# Side-chain substitutions in a minibinder against a YbaK domain

The binder covers a mixed surface of a bacterial YbaK/prolyl-tRNA synthetase associated region, where strands, loops and short helices present hydrophobic side chains among charged ones. All structures and binding effects described here are computed, and none is measured.

Target sequence: MNDIYKILKDLGISFKEYNHPAVFTVEEALLHKGEIDGAKIKNLFLRNKKGDKHFLFITDAFKDIDLKKLSEVTGERKLGFASLERLQKYLKLTPGSVSPLGIINDVSKEVTILLDKELLYNNDKLNFHPNINTSTIQISKDDFYKFLRWAGNEVKEIEI

Starting binder, with 84 residues: HKLSKKEKKRRKEIIKILEEILKIIDKIEKLEKEGKEEELEKAESEFMKKYNKLEKLLGYKFYDLQLEPVKFLAKAFIKALKKQ

The predicted pose of the binder on its target:
């Protein structure tokens, strides 16, 4: 199993880490009085209608999500929620711990990342769970792109 | 401290939406197993509408949007809100 901390270190990516009780909401994370600035991320693991394509949609935690619009923008006939079985199969993650950093577990590069352009335009720092929900790490936008290039999955930057 | 009339109404509204979300999640799980993709798409759209409304009423945003975490939290919130 690859350790996300080792991968970030090997890539020369600096990060700040904040430990906290398990949290499922942005508001819970903020109650710990951390000085965590930067974007708060919302993740959706999705599939197309046929079930042969999988997507990890990454957007601002405060954006309302519209699956029909997302389907239109991506050119898929229908995007729906991927099951827990698919989440475990492709990303080896549990609910509540999903993050773009979990893409390291997709060794066959079958998951496409759908990256909200507005999120990246508005923020220079991004906050992620490092595949556990008791920690949050912050990395720069430029280092996030560096991580994605290293991971090698297809990335589609979209307007939504 | 006693809840105001406005706060009692808000709490009932949150409980109602949480219960509706649980029903929709159960429906989505059944439709997925049955392979009824058109009905599934409609149920997932309905879920998203209520989920967005729930986040607005709660004043909270979730880090990931997966049916199982939402189901777990909905049950916990209903239990907590009814216990008072």
């Amino acid at each position: 199993m690859n350790d996300i901390y080792k991968i970030l270190k090997d890539l020369g990516i600096s990060f700040k880490e904040y430990n906290h009780p398990a949290v499922f909401t942005v508001e819970e994370a903020l109650l710990h009085k951390g000085e965590i600035d930067g974007a708060k991320i919302k993740n959706l693991f999705l599939r197309n209608k046929k079930g042969d394509k999988h997507f990890l949609f990454i957007t601002d935690a405060f954006k309302d999500i519209d699956l029909k619009k997302l389907s239109e923008v991506t050119g898929e006939r229908k995007l729906g929620f991927a099951s827990l079985e698919r989440l475990q199969k492709y990303l080896k993650l549990t609910p509540g711990s999903v993050s773009p950093l979990g893409i390291i577990n997709d060794v066959s590069k079958e998951v496409t990342i759908l990256l909200d352009k507005e999120l990246l335009y508005n923020n220079d720092k991004l906050n992620f769970h490092p595949n556990i929900n008791t920690s949050t790490i912050q990395i720069s936008k430029d280092d996030f792109y560096k991580f994605l290039r290293w991971a090698g999955n297809e990335v589609k930057e979209i307007e939504i | 401290h006693k809840l105001s009339k406005k706060e009692k109404k808000r709490r009932k509204e949150i409980i109602k939406i949480l219960e509706e979300i649980l029903k929709i999640i159960d429906k989505i799980e059944k439709l997925e197993k049955e392979g009824k993709e058109e009905e599934l798409e409609k149920a997932e759209s309905e879920f998203m509408k209520k989920y967005n409304k729930l986040e607005k009423l709660l004043g909270y945003k979730f880090y990931d949007l997966q049916l199982e975490p939402v189901k777990f939290l909905a049950k916990a919130f209903i239990k907590a809100l009814k216990k008072q």

Each candidate is built on and compared with the best design so far, called the reference. Substitutions come in groups, so their individual roles can only be inferred. Residues belong to the binder unless marked as the target's.

## F to L at position 47, N to M at position 52

If both substitutions are applied, binding is predicted to stay flat. In the second helix, F47 originally rests on target F81, and N52 hydrogen-bonds to the backbone of target I65. The candidate cannot be placed reliably on the target, so the tie is doubtful and the reference stands.

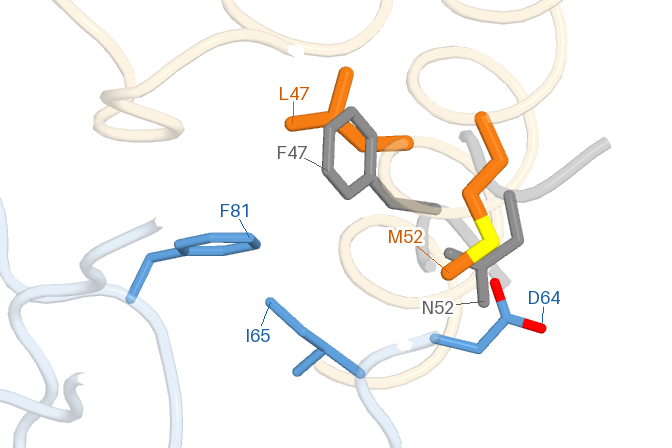
Substitutions at 47 and 52 near target D64, I65 and F81, with old side chains gray, new ones orange and target residues blue. These views use one predicted model apiece and draw its polar contacts as dashes; the text counts only contacts that most of the models share.

## Y to A at position 63, D to N at position 64

Relative to the reference, this candidate is predicted to bind better. In the loop after the second helix, A63 gives up the tyrosine's contacts with target F24 and T25 but keeps its backbone bonds to target N43. N64 exchanges hydrogen bonds to target G96 and S97 for one to target N43. A smaller, neutral pair may fit this strand more easily. Both are carried forward.

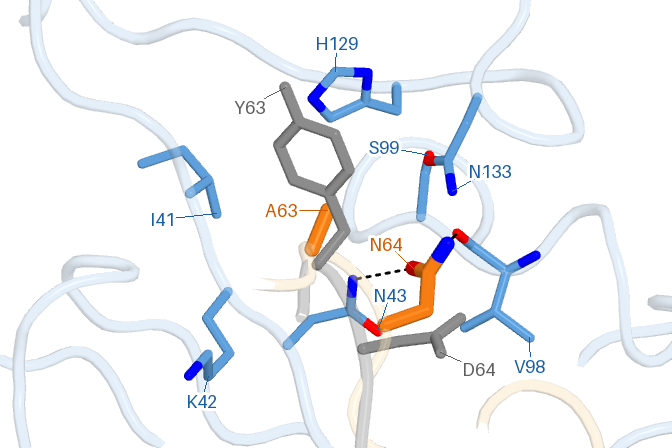
Substitutions at 63 and 64 beside target N43, V98 and H129.

## E to S at position 41, E to I at position 55, P to G at position 69

The predicted outcome is a large gain in binding, and all three are kept. I55 trades a salt bridge with target K42 for hydrophobic contact with target F62, while S41 and G69 largely withdraw from target K78 and P95, respectively. The binder shifts, bringing M48 against target L44. Better nonpolar packing may outweigh the several salt bridges lost.

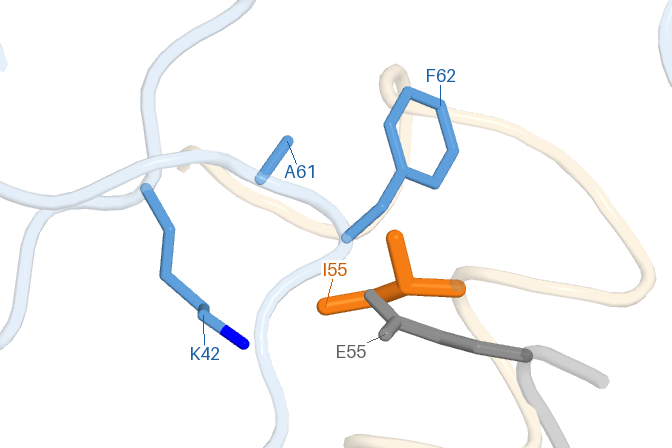
Isoleucine replacing glutamate 55 near target K42 and F62.

## E to D at position 44, L to Q at position 65, E to A at position 68

With these substitutions, binding is expected to hold steady, and the reference stays. D44 still lies on target G80 and F81 but loses the hydrogen bond to the latter's backbone. Q65 only grazes target G96, and A68 leaves target L84. These contacts appear dispensable here.

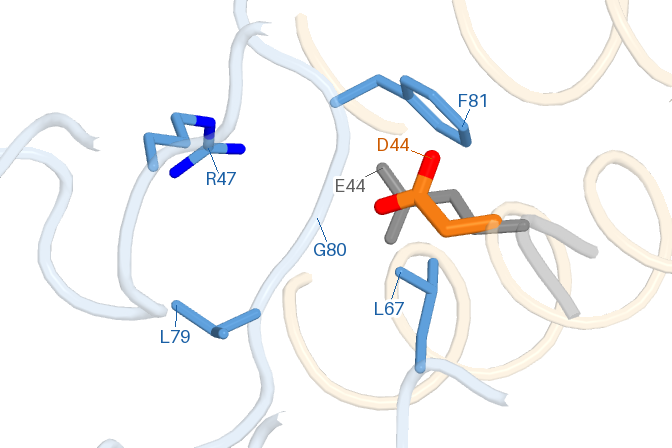
Aspartate replacing glutamate 44 near target G80 and F81.

## N to F at position 52, Q to L at position 66

This candidate is predicted to bind about as well as the reference, which is retained. F52 abandons hydrogen bonds to target K42 and I65 to lie along target F62, K63 and D64. L66 loses the glutamine's bonds to target F45 and P95. The added packing may offset the polar losses.

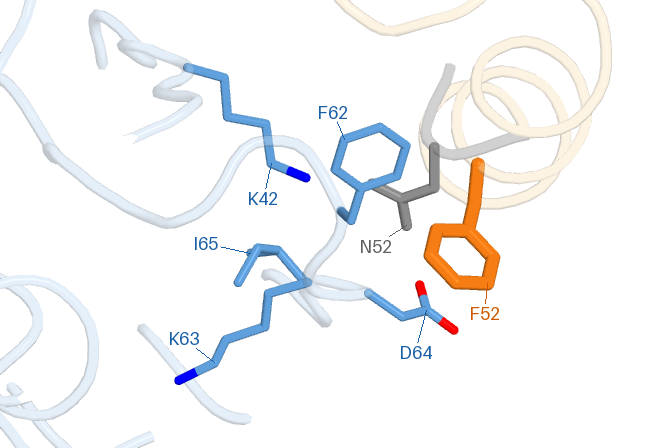
Phenylalanine replacing asparagine 52 near target F62, K63 and D64.

## M to I at position 48, Y to S at position 51, Y to K at position 60

The computed result is a large loss of binding, so none is kept. M48 reaches target L44, I65, L67 and F81, whereas the shorter, branched isoleucine misses the first. S51 loses a marginal contact, and K60 drops a hydrogen bond to target G34 while placing positive charge against target K40. Poorer filling and repulsion could both contribute.

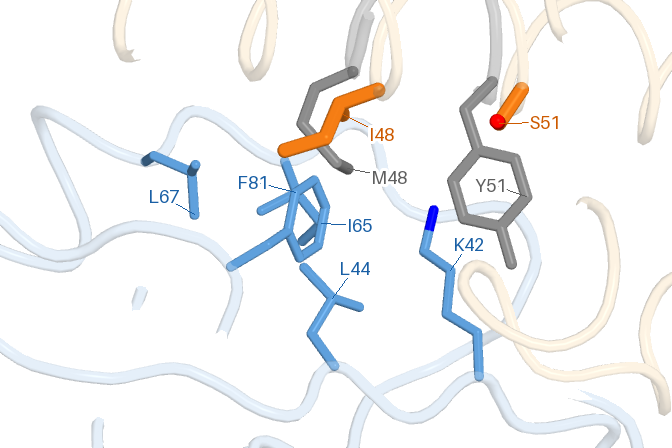
Substitutions at 48 and 51 near target L44, I65, L67 and F81.

## E to I at position 38, K to F at position 56, A to R at position 80

If these are applied, predicted binding goes down, and the reference holds. R80, in the third helix, gains a salt bridge with target E27, but F56 forfeits one with target D64, and I38 loses a faint contact with target K78. Leaving two hydrophobic side chains without target partners may be a poor exchange.

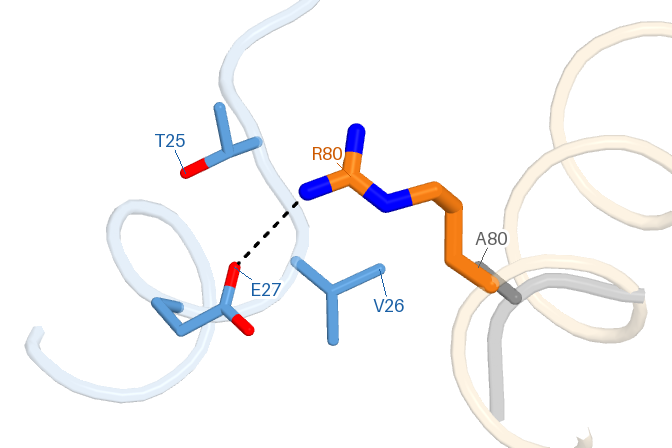
Arginine replacing alanine 80 beside target V26 and E27.

## I to Q at position 55, K to Y at position 61, A to E at position 76

Compared with the reference, this candidate is expected to bind worse and is set aside. Q55 hydrogen-bonds to target K42 instead of packing on target F62, plausibly undoing a useful hydrophobic contact. Y61 meets target A29 where the lysine met target F24. Position 76 has no lasting contact in either form.

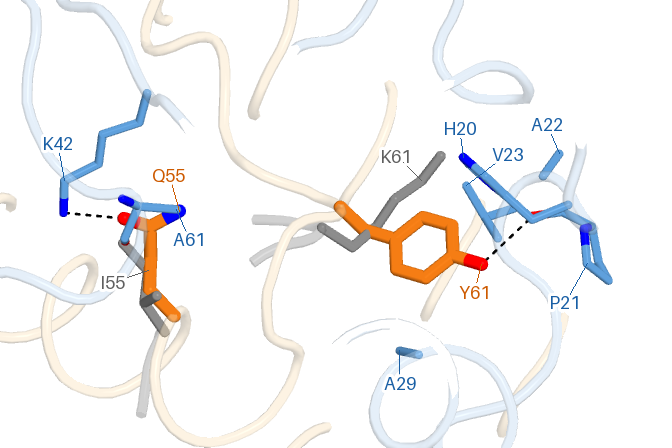
Substitutions at 55 and 61 near target A29, K42 and A61.

## R to Y at position 11, N to D at position 52, K to Y at position 61

The modelled outcome is a gain in binding, and this becomes the reference. Y11, in the first helix, exchanges a salt bridge with target E27 for packing on target L30. D52 pairs with target K42, perhaps outweighing repulsion from target D64. Y61 now rests on target F24 and hydrogen-bonds to the backbone of target K33 and G34. Having also appeared in the preceding candidate, this tyrosine is no guarantee of improvement.

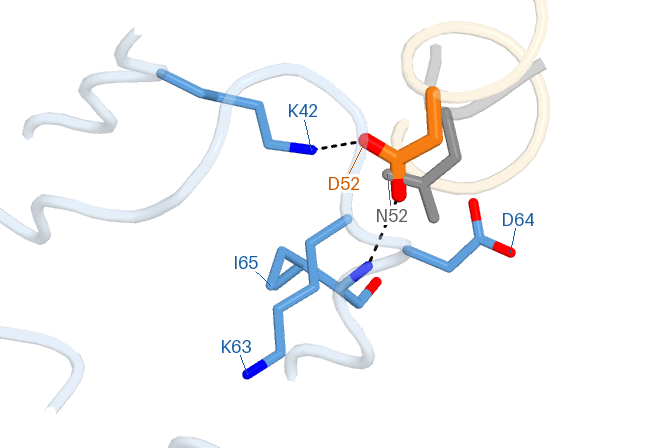
Aspartate replacing asparagine 52 near target K42 and D64.

## Y to V at position 11, I to F at position 55, E to D at position 68

With these changes, binding is predicted to fall, and none is adopted. V11 and D68 keep contact with target L30 and P95, respectively, while F55 adds target K42 to its neighbours. Elsewhere, L58 leaves target L30 and E38 loses its salt bridge with target K78, suggesting that the bulkier ring may disturb the fit.

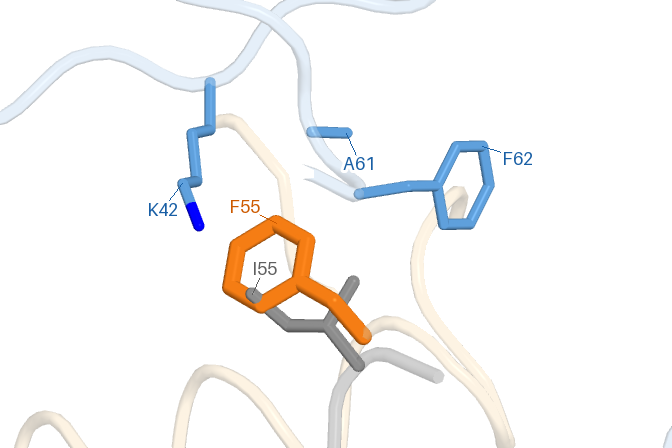
Phenylalanine replacing isoleucine 55 against target K42, A61 and F62.

## G to S at position 59, L to I at position 65

This candidate is predicted to bind worse than the reference and is dropped. S59 gains contact with target F62, and I65 touches target P95 as well as G96, but neighbouring L58 and Q66 lose packing. Removing glycine and adding a branch near the backbone may strain the loop.

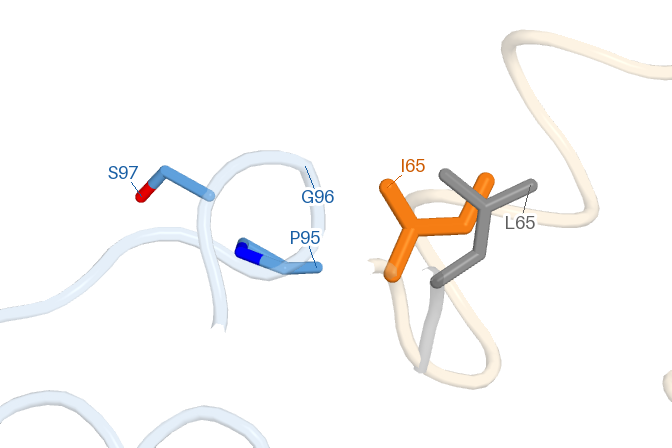
Isoleucine replacing leucine 65 beside target P95 and G96.

## I to L at position 14, M to D at position 48, F to W at position 77

The outcome is a steep predicted loss of binding, leaving the reference unchanged. Beforehand, I14 and F77 cover the target helix bearing V26, A29 and L30. The candidate has no dependable bound arrangement, so new contacts are unknown, although burying aspartate in the hydrophobic site of M48 is a plausible cause.

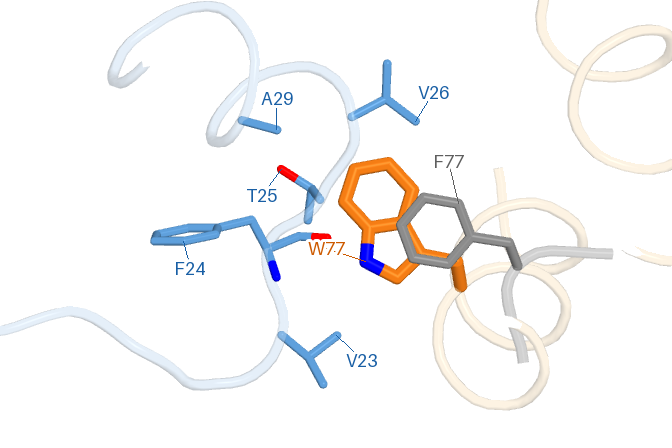
Tryptophan replacing phenylalanine 77 near target V26 and A29.

## D to F at position 52, K to R at position 56, L to V at position 58

If these are applied, binding is expected to drop sharply, and the reference stays. F52 loses the salt bridge with target K42. R56 still pairs with target D64 but leaves target F62, and the shorter V58 scarcely reaches target A29 and L30. Phenylalanine at 52 accompanied a tie earlier, so the other changes or the new context may matter.

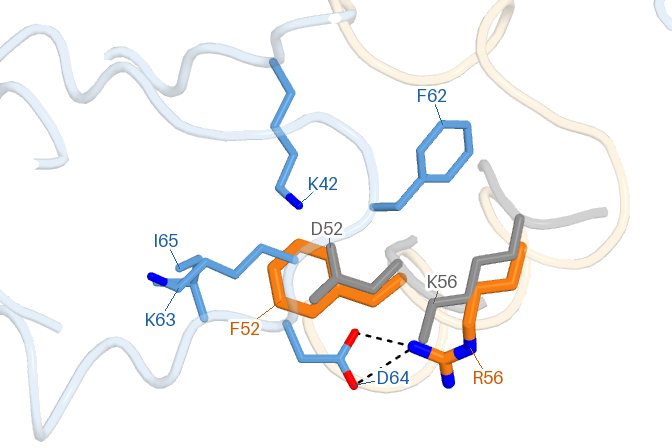
Substitutions at 52 and 56 near target K42, F62 and D64.

## E to F at position 29, E to D at position 38, S to N at position 45

Relative to the reference, this candidate is expected to bind better, and all three substitutions are kept. D38 preserves the salt bridge with target K78, N45 only brushes the target around L67, and position 29 stays out of contact. These local contacts do not explain the result, though elsewhere E44 gains a salt bridge with target R47, and the backbones of K56 and G59 bond to target H32.

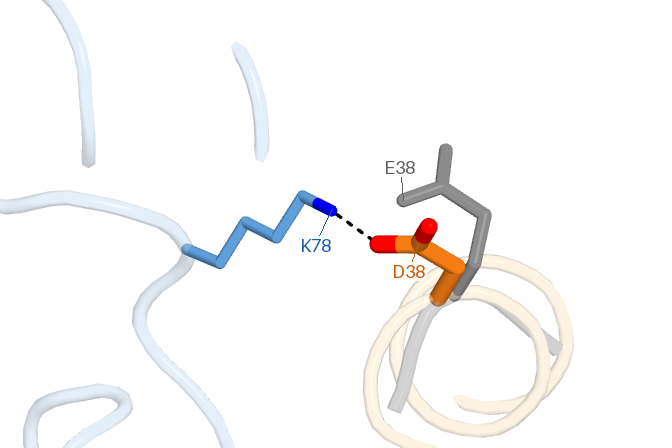
Aspartate replacing glutamate 38 beside target K78.

## Y to H at position 60, E to K at position 68, F to L at position 77

The predicted outcome is a loss of binding, so the reference remains. H60 keeps contact with target K40 but loses target E35, and the bonds from K56 and G59 to target H32 disappear, suggesting a loosened loop. K68 moves from target L84 to P95, while L77 still covers target V26 and A29.

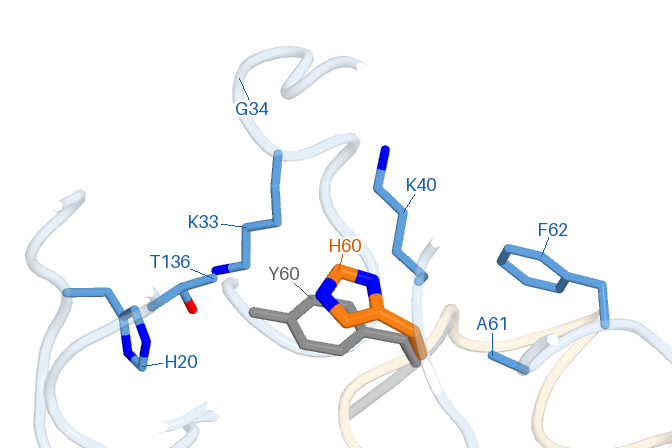
Histidine replacing tyrosine 60 near target K40.

## L to R at position 58, L to M at position 65, Q to E at position 66

With these substitutions, computed binding falls steeply, and they are discarded. R58 puts charge where leucine covered target A29 and L30, and the nearby backbone bonds to target H32 vanish. M65 still touches target G96. E66 exchanges hydrogen bonds to target A82 and P95 for one to target G96, and may pay for holding charge beside target L84 and L87.

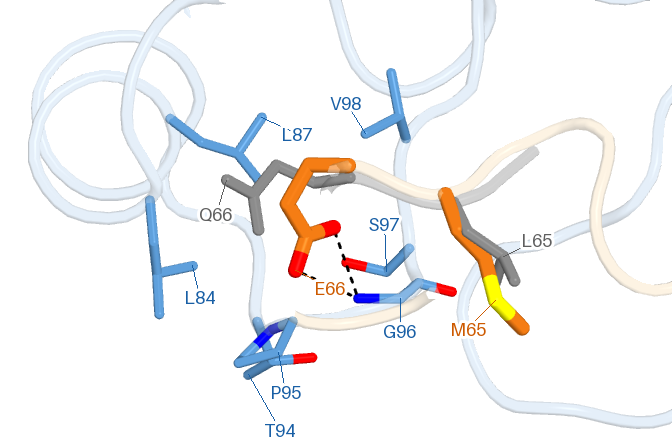
Substitutions at 65 and 66 near target L84, L87, P95 and G96.

## The resulting design and the target's preferences

The best design is the candidate that introduces F29, D38 and N45. Its modelled interface is confident, and it is predicted to bind far better than the start.

Final sequence: HKLSKKEKKRYKEIIKILEEILKIIDKIFKLEKEGKEDELSKAENEFMKKYDKLIKLLGYYFANLQLEGVKFLAKAFIKALKKQ

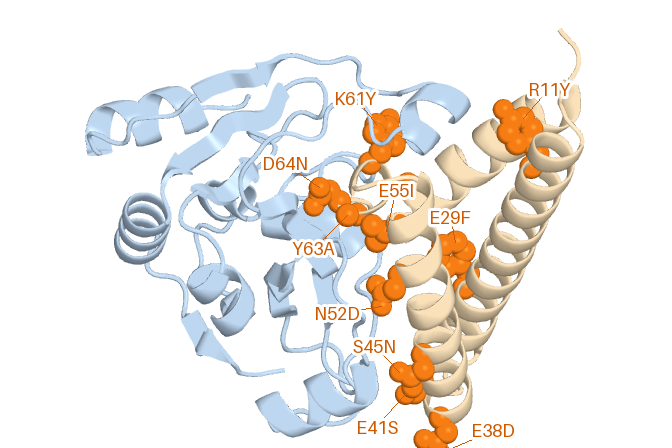
The final complex, with the target pale blue, the binder pale orange and side chains that differ from the start as orange spheres.

The predictions favor hydrophobic side chains of matching size: methionine at 48 against target L44, I65, L67 and F81, isoleucine at 55 against target F62, and leucine at 58 against target A29 and L30. Y11, I14 and F77 extend the cover of that target helix.

In the loop, they favor glycine at 59, tyrosine at 60, alanine and asparagine at 63 and 64 beside target N43, and glutamine at 66. Around these, acids at 37, 38, 44 and 52 meet target R47, K78 and K42, while lysine at 56 meets target D64.

They weigh against shortening or charging the side chains at 48 and 58, and against polarity or extra bulk at 55, although each of these changes is seen only alongside others. An added contact alone is a poor guide, since several candidates gain one and are still predicted to bind worse.